The target is a DUF1707 domain-containing protein, or possibly one domain of it. Its binding site is a mostly helical surface, rich in acidic and basic side chains, with a short loop along one edge.

Target sequence: MNDDFENQTGPKGRARILERLDKMVTLGRVTETEAARLRAAADMDQFDDAVRSIRVRHAGARLDAAVEGGQMTQEEADAYLERLGKGEHPRSLRTHLSKLHPRSHT

The starting binder is an antibody Fv: VH: EVQLLESGGGLVQPGGSLRLSCAASGFTISTYFVSWVRQAPGKGLEWVSAIERYLKVTYYADSVKGRFTISRDNSKNTLYLQMNSLRAEDTAVYYCAKDISYSGKGIFWGQGTLVTVSS VL: DIVMTQSPDSLAVSLGERATINCKSSQSLFSGDYGKNALAWYQQKPGQPPKLLIYWASKRASGVPDRFSGSGSGTDFTLTISSLQAEDVAVYYCQQYFDPPYTFGQGTKVEIK

The two are predicted to dock like this:
């Protein structure tokens, strides 16, 4: 599942996200409340916080699957989400997770 | 062991203020979406407020917007609900709840604290 | 706000018989991120906090007896108690956790006939 917000930084990135926002809501990728918060953001800091909240929710779905499938522990998933919620870049976190939990197969 | 312990309830006059506390143990409160839910005597459950995990993003029911403020002190592992301009209809048992995790694990409610708003 | 409507408001069922509670939401609860409906069912007995029974519309929480099951999708959901026991006398609530505020249904009181 791709990160809907990848490489969308600064005022140009905000404009691109806002342009696609109605479609993201229709697809169930963003909720009505999340969309309203993105549109209402007074500055880039509020906008970036709103985006980060959505990224934490999206990552949670992937991490639930990984924990249920035995690819990681709940504690590891919680640590990932904490770092993401503090603003750590998703690419950096994906590299870290791959290192800790090589894909298993049987 | 996971525990949530609410406190700060009591009798207060209309127009008054109270601050509710919810002390978490056995887990880190900032890693979960945590909520206040209330129940008036003989009535159903009403979701009141929540704060996003890791973030200071807050949510409120329309019935309390502008009067109640949710906050979290990570150093004390405690959730708060500051209630101002209290009304008789705010009379309820107030629960804090650790919201459903993405795997369904860790759903937990505290025992509740009673707030009575009466002359 | 997503409005949650339960029916019936109260229900009397003989021991060992089937109890059925319906919950309707004012909009779809289907989460594209999870591929699941963000709907929970709770049981509340007098003097106790609510207890989670079902999450994601159909998944039983840990320790919940097999007689409890959830079904439905989109806007229409059902909690079924296949063989009512005396300890199942309680009020049952549905809750959506799709979009804040995370609203509850008004509750359904289940009694022994």
């Amino acid at each position: 599942m791709n990160d809907d917000f990848e490489n969308q930084t600064g005022p140009k990135g905000r404009a691109r996200i806002l342009e696609r926002l109605d479609k993201m809501v229709t697809l169930g990728r963003v909720t009505e409340t999340e969309a309203a918060r993105l549109r209402a953001a007074a500055d880039m800091d509020q906008f970036d916080d709103a985006v980060r909240s959505i990224r934490v929710r999206h990552a949670g779905a992937r991490l639930d699957a990984a924990v249920e499938g035995g690819q990681m522990t709940q504690e590891e998933a919680d640590a990932y989400l904490e770092r993401l919620g503090k603003g750590e870049h998703p690419r950096s976190l994906r590299t870290h997770l791959s290192k800790l939990h090589p894909r298993s197969h049987t | 062991e996971v525990q949530l312990l609410e406190s700060g309830g009591g009798l207060v006059q209309p127009g008054g203020s109270l601050r509710l506390s919810c002390a978490a143990s056995g887990f880190t409160i900032s890693t979960y979406f945590v909520s206040w839910v209330r129940q008036a005597p003989g009535k159903g459950l009403e979701w009141v407020s929540a704060i996003e995990r890791y973030l200071k993003v807050t949510y409120y029911a329309d019935s309390v917007k502008g009067r109640f403020t949710i906050s979290r002190d990570n150093s004390k592992n405690t959730l708060y609900l500051q209630m101002n301009s209290l009304r008789a209809e705010d009379t309820a048992v107030y629960y804090c709840a650790k919201d459903i995790s993405y795997s369904g694990k860790g759903i937990f409610w505290g025992q509740g604290t009673l707030v009575t708003v009466s002359s | 706000d997503i409005v949650m409507t339960q029916s019936p408001d109260s229900l009397a069922v003989s021991l060992g018989e089937r109890a059925t509670i319906n919950c309707k939401s004012s909009q779809s609860l289907f989460s594209g991120d999870y591929g699941k409906n963000a709907l929970a069912w709770y049981q509340q007995k007098p003097g106790q906090p609510p207890k989670l029974l079902i999450y994601w519309a159909s998944k039983r929480a840990s320790g919940v007896p097999d007689r409890f099951s959830g079904s439905g999708s989109g806007t229409d959901f059902t909690l079924t108690i296949s063989s009512l026991q005396a300890e199942d006398v309680a009020v049952y609530y549905c809750q959506q956790y799709f979009d804040p505020p995370y609203t509850f249904g008004q509750g359904t009181k289940v009694e022994i006939k």

All structures and binding effects described here are computed, and none has been measured in a laboratory. Antibody residues carry H: for the heavy chain or L: for the light chain, and target residues have no prefix. Numbering runs sequentially along each chain.

At the start, CDR-H2 lies across Arg52, Ser53, Leu81 and Glu82, while CDR-H3 meets Arg57 and Gly60. CDR-L1 faces Arg29, Arg57 and His58, and CDR-L3 hydrogen-bonds to Thr31 and Thr33. Each variant is built on and compared with the reference, meaning the best design so far.

What does H:S103R/L:F98Y/L:P100A do in the CDR3 loops? Predicted affinity increases, and this becomes the reference. H:Ser103 only grazes the target, whereas H:Arg103 forms salt bridges with Asp64 and Asp78. L:Tyr98 settles against Thr31, and L:Ala100 keeps the proline's backbone hydrogen bond to Thr33. A long, positive side chain reaching acidic residues is a plausible reason, though the mutations are not tested separately.

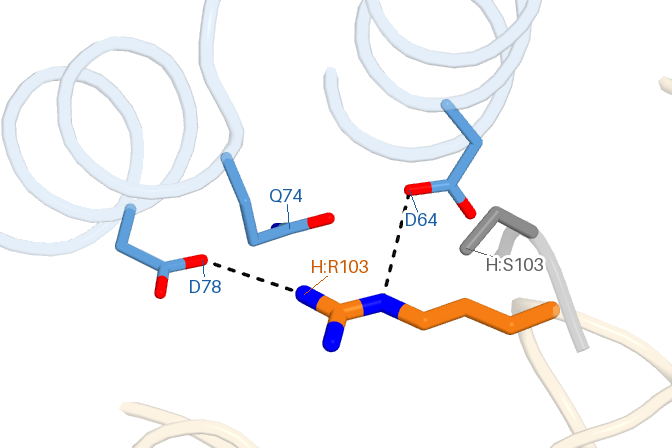
H:S103R near Asp64, Gln74 and Asp78, with the old side chain gray, the new one orange and target residues blue. The close-ups each come from a single predicted structure, whose polar contacts are dashed; some don't hold up in repeat predictions, and the text doesn't count them.

How does H:T58P/H:Y59F fare in CDR-H2? Predicted affinity is about the same, so the reference stays. Proline loses the backbone hydrogen bond to Arg37, and phenylalanine, lacking a hydroxyl, loses the one to Ser53. H:Arg103 also lets go of Asp78. New contacts elsewhere, including a backbone hydrogen bond between L:Gly32 and Gly28, may compensate.

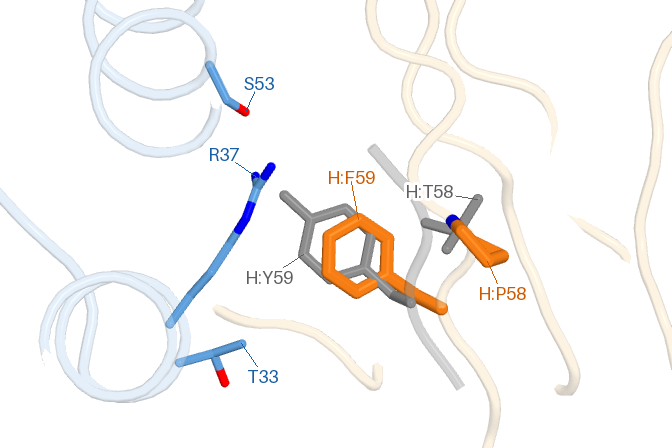
H:T58P/H:Y59F with Thr33, Arg37 and Ser53.

What about H:E52N/H:Y54F/L:Y34K, spanning CDR-H2 and CDR-L1? The predicted effect is neutral, and the mutations are dropped. H:Asn52 hydrogen-bonds to Ser53 as H:Tyr59 stops doing so. H:Phe54 stays against Leu81 and Glu82 without the tyrosine's hydrogen bond to Asp78, and L:Lys34 keeps touching Ala61 but loses the bond to Asp64.

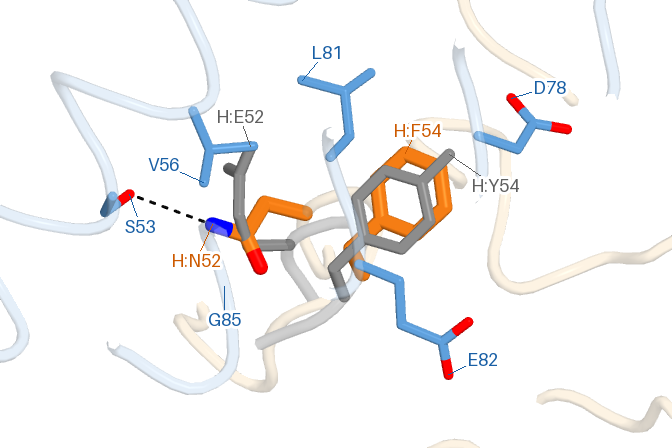
H:E52N/H:Y54F with Ser53, Asp78, Leu81 and Glu82.

What happens with H:L55P/L:Y34K, in the same loops? Predicted affinity decreases. H:Leu55 touches Arg52, Ser53, Val56 and Gly85; proline gives up the last two and picks up Asp49, while neighboring H:Tyr54 slips off Leu81. Proline's constrained backbone may reshape the loop, at a cost that a new salt bridge from L:Lys34 to Asp64 does not repay.

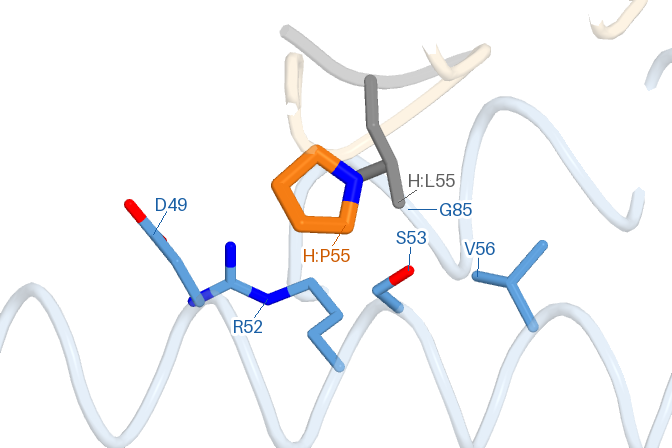
H:L55P among Asp49, Arg52, Ser53, Val56 and Gly85.

Where does H:I29L/H:R103S/L:Y98N lead? It is disfavored by the calculation. Returning to H:Ser103 removes the salt bridges to Asp64 and Asp78, and the smaller L:Asn98 hardly reaches Thr31. The CDR-H1 residue makes no lasting contact in either form. The result fits a useful role for the arginine, the aromatic ring or both.

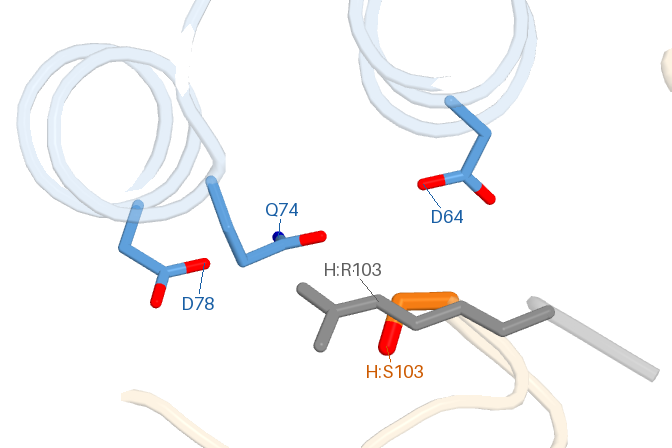
H:R103S beside Asp64, Gln74 and Asp78.

What does H:L55V do on its own? Predicted affinity is higher, and valine joins the reference. It retains Arg52, Ser53 and Gly85 but no longer reaches Val56, and the links from H:Tyr59 to Ser53 and L:Tyr98 to Thr31 fade. The contacts therefore do not explain the gain. Perhaps a shorter, beta-branched side chain fits more easily against these helices.

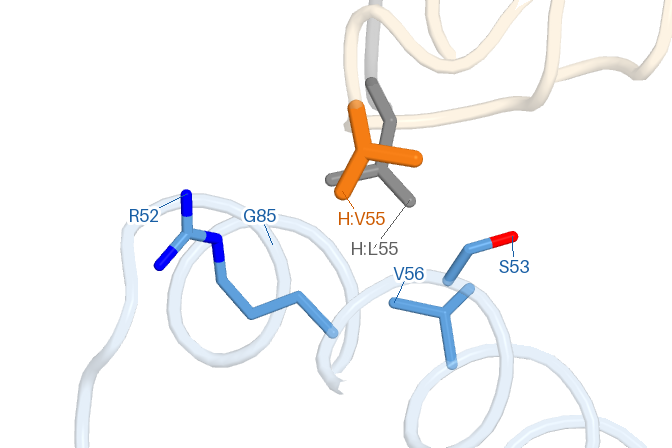
H:L55V with Arg52, Ser53, Val56 and Gly85.

How does the light chain respond to L:G32V/L:K59T? The pair is expected to help, and both mutations are carried forward. In CDR-L1, L:Val32 rests against Gly28 in the target's loop, where glycine had no stable contact. In CDR-L2, threonine gives up the lysine's faint touch on Glu68. Covering the exposed loop with a small nonpolar group may account for the benefit.

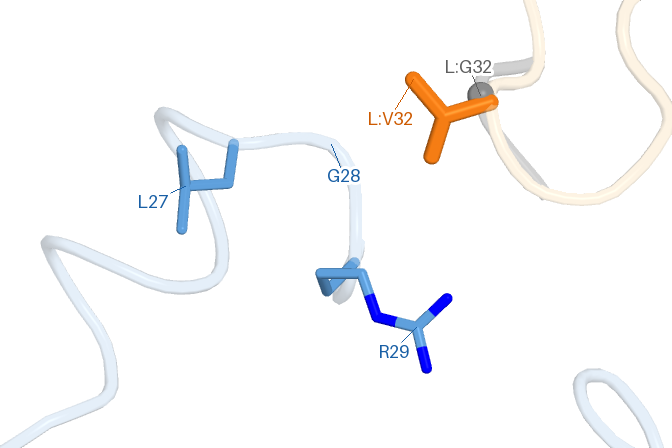
L:G32V next to Leu27, Gly28 and Arg29.

What comes of H:I29F/H:F33N/H:E52L in CDR-H1 and CDR-H2? The predicted effect is positive, making this the new reference. Neither CDR-H1 position holds the target before or after, and H:Leu52 only brushes Ser53, as glutamate did. Nearby, H:Thr31 gains contact with Asp78 while H:Tyr54 loses its hydrogen bond there. The contacts offer no clear cause; altered loop shape or removal of a poorly paired charge could contribute.

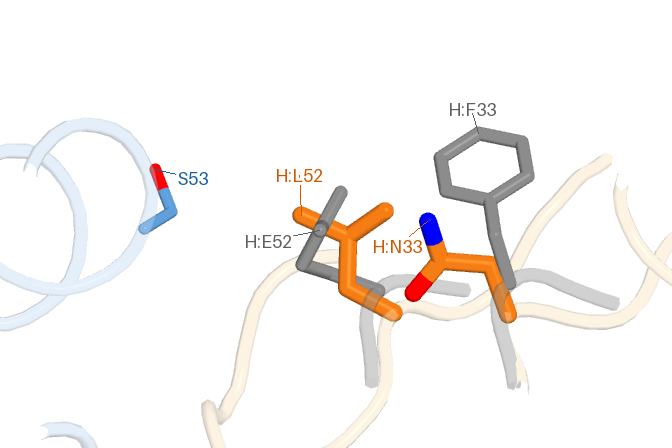
H:F33N/H:E52L shown with Ser53.

Does H:Y54F/H:K56D/L:D33F shift the balance? Predicted affinity is essentially unchanged, and the reference stands. L:Phe33 trades the aspartate's salt bridge with Arg57 for contact with Arg29 and His58, while L:Val32 leaves Gly28. H:Phe54 adds contact with Asp78, which also pairs with H:Arg53, and H:56 remains marginal to Asp49. Gains and losses may cancel.

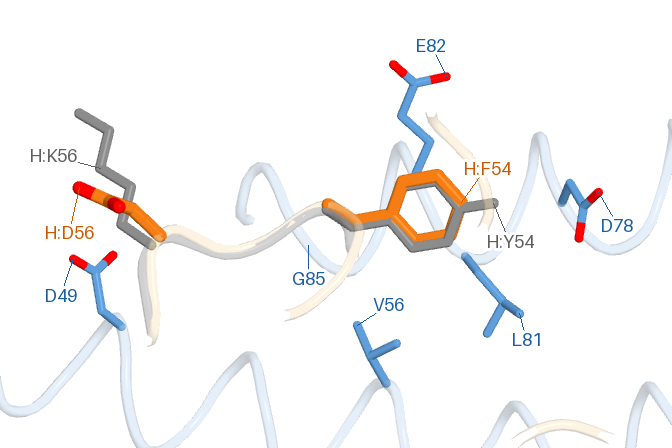
H:Y54F/H:K56D with Asp49, Asp78, Leu81 and Glu82.

What does a larger ring, H:Y54W, bring? The calculation shows no real preference, so tyrosine stays. Tryptophan keeps Leu81 and Glu82 and spreads onto Val56 and Asp78. There is evidently room for it in the model, but touching more of the target does not by itself raise predicted affinity.

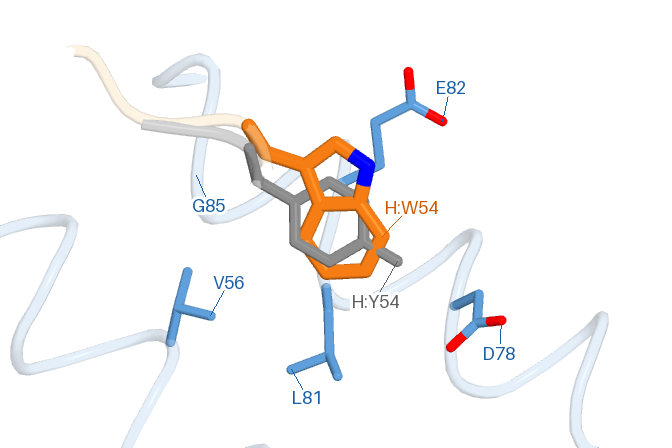
H:Y54W against Val56, Asp78, Leu81 and Glu82.

And H:T58I/H:S101H? Predicted affinity holds level, and neither mutation is kept. H:Ile58 makes the same hydrogen bond to Arg37 as threonine, which makes sense because that bond uses the antibody's backbone. At H:101 in CDR-H3, neither serine nor histidine engages the target consistently.

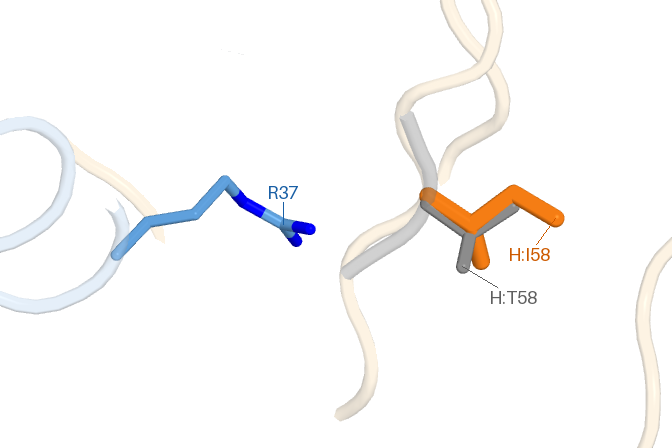
H:T58I beside Arg37.

What is the effect of L:D33T/L:D99E/L:A100G? Predicted affinity decreases sharply. L:Thr33 replaces the salt bridge to Arg57 with a hydrogen bond, and L:Tyr34 loses its hold on Asp64. In CDR-L3, L:Glu99 and L:Gly100 preserve the contacts with Thr31, Glu32 and Thr33. Since an earlier variant loses the Arg57 bridge with no net penalty, that loss may not be the whole story. A longer acid beside a flexible glycine could make the same bonds costlier to form.

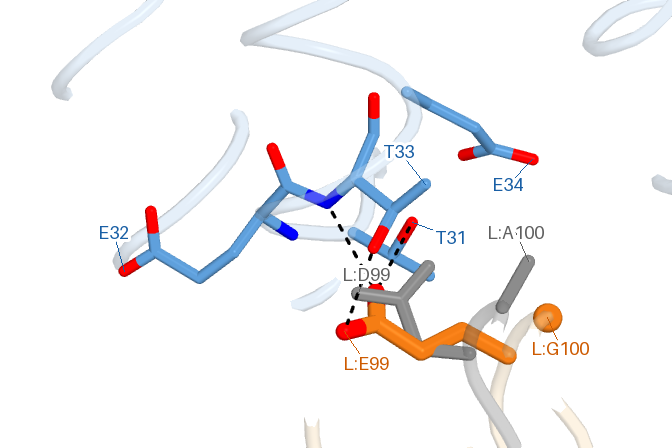
L:D99E/L:A100G with Thr31, Glu32, Thr33 and Glu34.

How does CDR-H2 take H:L52T/H:V55L/H:Y59F? The calculation strongly disfavors it. H:Leu55 and H:Phe59 keep their predecessors' partners, and H:Thr52 loses only a glancing touch on Ser53. However, H:Val57 comes away from Asp49 and Ser53, and H:Thr58 loses its bond to Arg37, suggesting that the loop sits differently. Undoing the favored valine at H:55 probably contributes too.

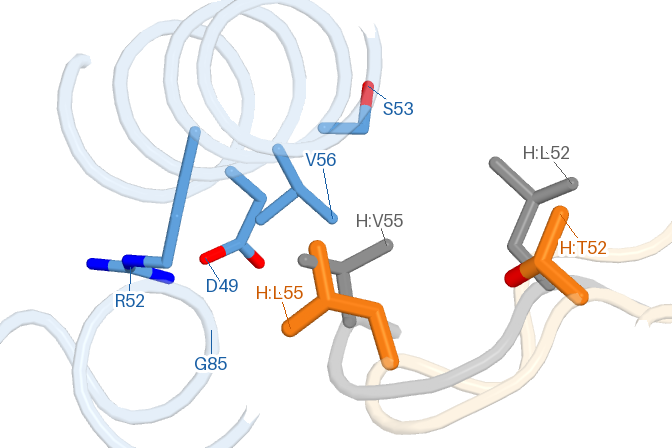
H:L52T/H:V55L near Asp49, Arg52, Ser53 and Gly85.

What follows from L:D33Q/L:Y98Q/L:D99K? Predicted affinity is far lower. The complex cannot be modelled reliably, so the new contacts are unknown. The mutations remove the acid paired with Arg57, the ring against Thr31 and the aspartate bonded to the backbone of Glu32 and Thr33. Backbone NH groups at the start of a helix suit a negative hydrogen-bond acceptor, a role lysine cannot fill.

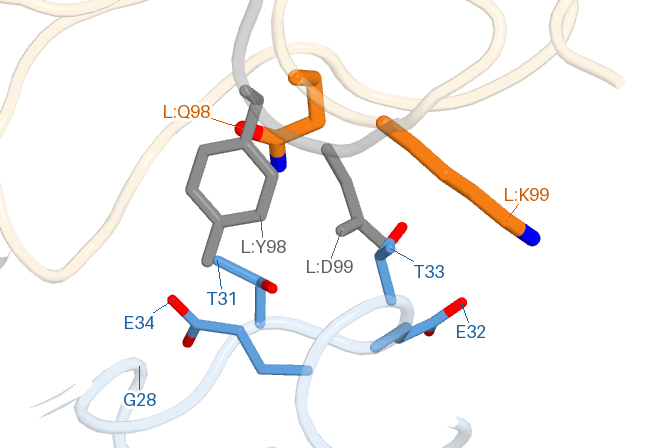
L:Y98Q/L:D99K with Gly28, Thr31, Glu32 and Thr33.

How does H:L52I/H:Y54R/L:Y98H compare? It is expected to hurt binding. H:Arg54 keeps the tyrosine's partners and adds a salt bridge to Asp78, but H:Thr31 loses that residue. L:His98 scarcely meets Thr31, and H:Ile52 remains peripheral. The new charge pair may not make up for replacing the tyrosines, particularly as burying a charge means stripping away its water.

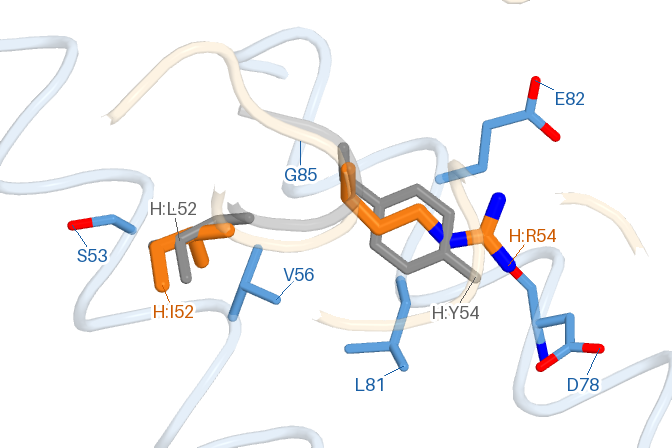
H:L52I/H:Y54R with Ser53, Val56, Asp78, Leu81 and Glu82.

What about arginine in different company, H:Y54R/H:T58I/L:Y98K? The predicted effect is negative. H:Arg54 now pairs with Glu82 and leaves Leu81, H:Val55 loses Gly85, and L:Lys98 only skims Thr31. H:Ile58 keeps the backbone bond to Arg37. This variant and the previous one replace the same two tyrosines, so the cost cannot be assigned to either position.

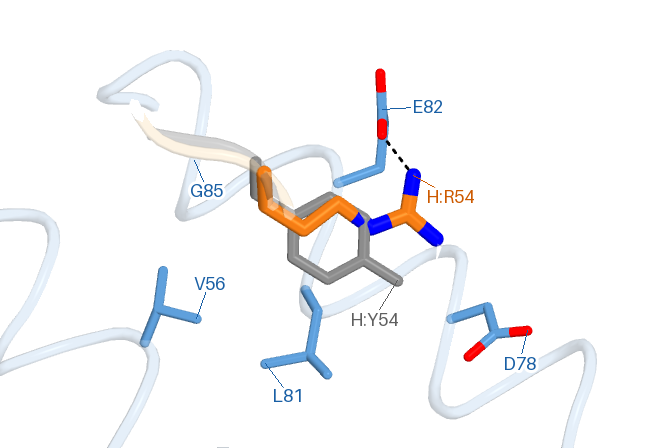
H:Y54R near Asp78, Leu81, Glu82 and Gly85.

What does H:S30N/H:Y54F change? Predicted affinity stays about where it is, and so does the reference. H:Asn30 in CDR-H1 comes just within reach of Glu82. H:Phe54 keeps Leu81 and Glu82 and adds Asp78, which again pairs with H:Arg53. The tyrosine hydroxyl appears dispensable here.

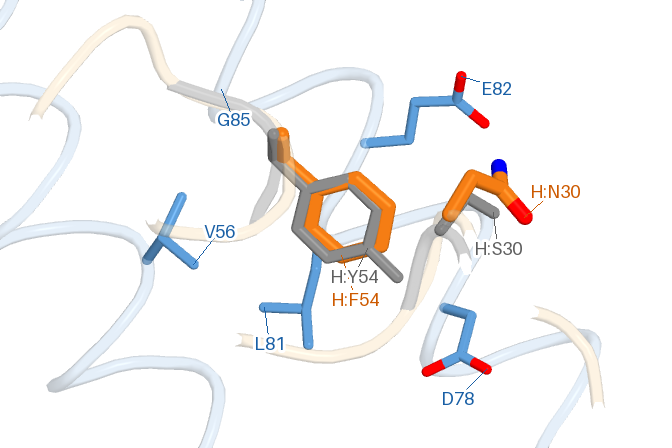
H:S30N/H:Y54F with Asp78, Leu81 and Glu82.

The best design overall carries H:I29F/H:F33N/H:E52L/H:L55V/H:S103R and L:G32V/L:K59T/L:F98Y/L:P100A. Its predicted affinity is far higher than that of the starting antibody, and its interface is modelled with confidence.

Final sequence: VH: EVQLLESGGGLVQPGGSLRLSCAASGFTFSTYNVSWVRQAPGKGLEWVSAILRYVKVTYYADSVKGRFTISRDNSKNTLYLQMNSLRAEDTAVYYCAKDISYRGKGIFWGQGTLVTVSS VL: DIVMTQSPDSLAVSLGERATINCKSSQSLFSVDYGKNALAWYQQKPGQPPKLLIYWASTRASGVPDRFSGSGSGTDFTLTISSLQAEDVAVYYCQQYYDAPYTFGQGTKVEIK

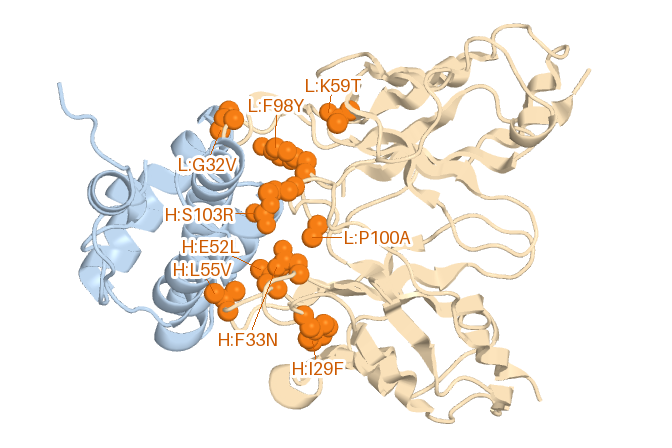
The final complex, with the target pale blue, the binder pale orange and side chains that differ from the start as orange spheres.

For this target, the predictions favor charges matched to each part of the surface. H:Arg103 pairs with Asp64, which also accepts a hydrogen bond from L:Tyr34. L:Asp33 faces Arg57, although phenylalanine there is tolerated in one combination. The short acid L:Asp99 caps the helix beginning just after Thr31, flanked by the ring of L:Tyr98 and the backbone of L:Ala100.

Around these polar anchors, the calculation favors well-fitted nonpolar groups. H:54 suits an aromatic ring over Leu81 and Glu82, with tyrosine, phenylalanine and tryptophan faring alike. H:55 prefers compact valine to leucine against Arg52, Ser53 and Gly85, the only gain traced to a single mutation. Valine at L:32 covers Gly28, and H:Val57 and the H:58 backbone seat CDR-H2 beside Arg37.

The predictions argue against combinations that put proline at H:55 or arginine at H:54, remove H:Arg103 or the tyrosine ring at L:98, or lengthen or reverse the charge of L:Asp99. Each of these warnings comes from mutations made together. The largest predicted losses accompany changing both L:Asp33 and L:Asp99 or unseating CDR-H2, so those are the features to preserve first.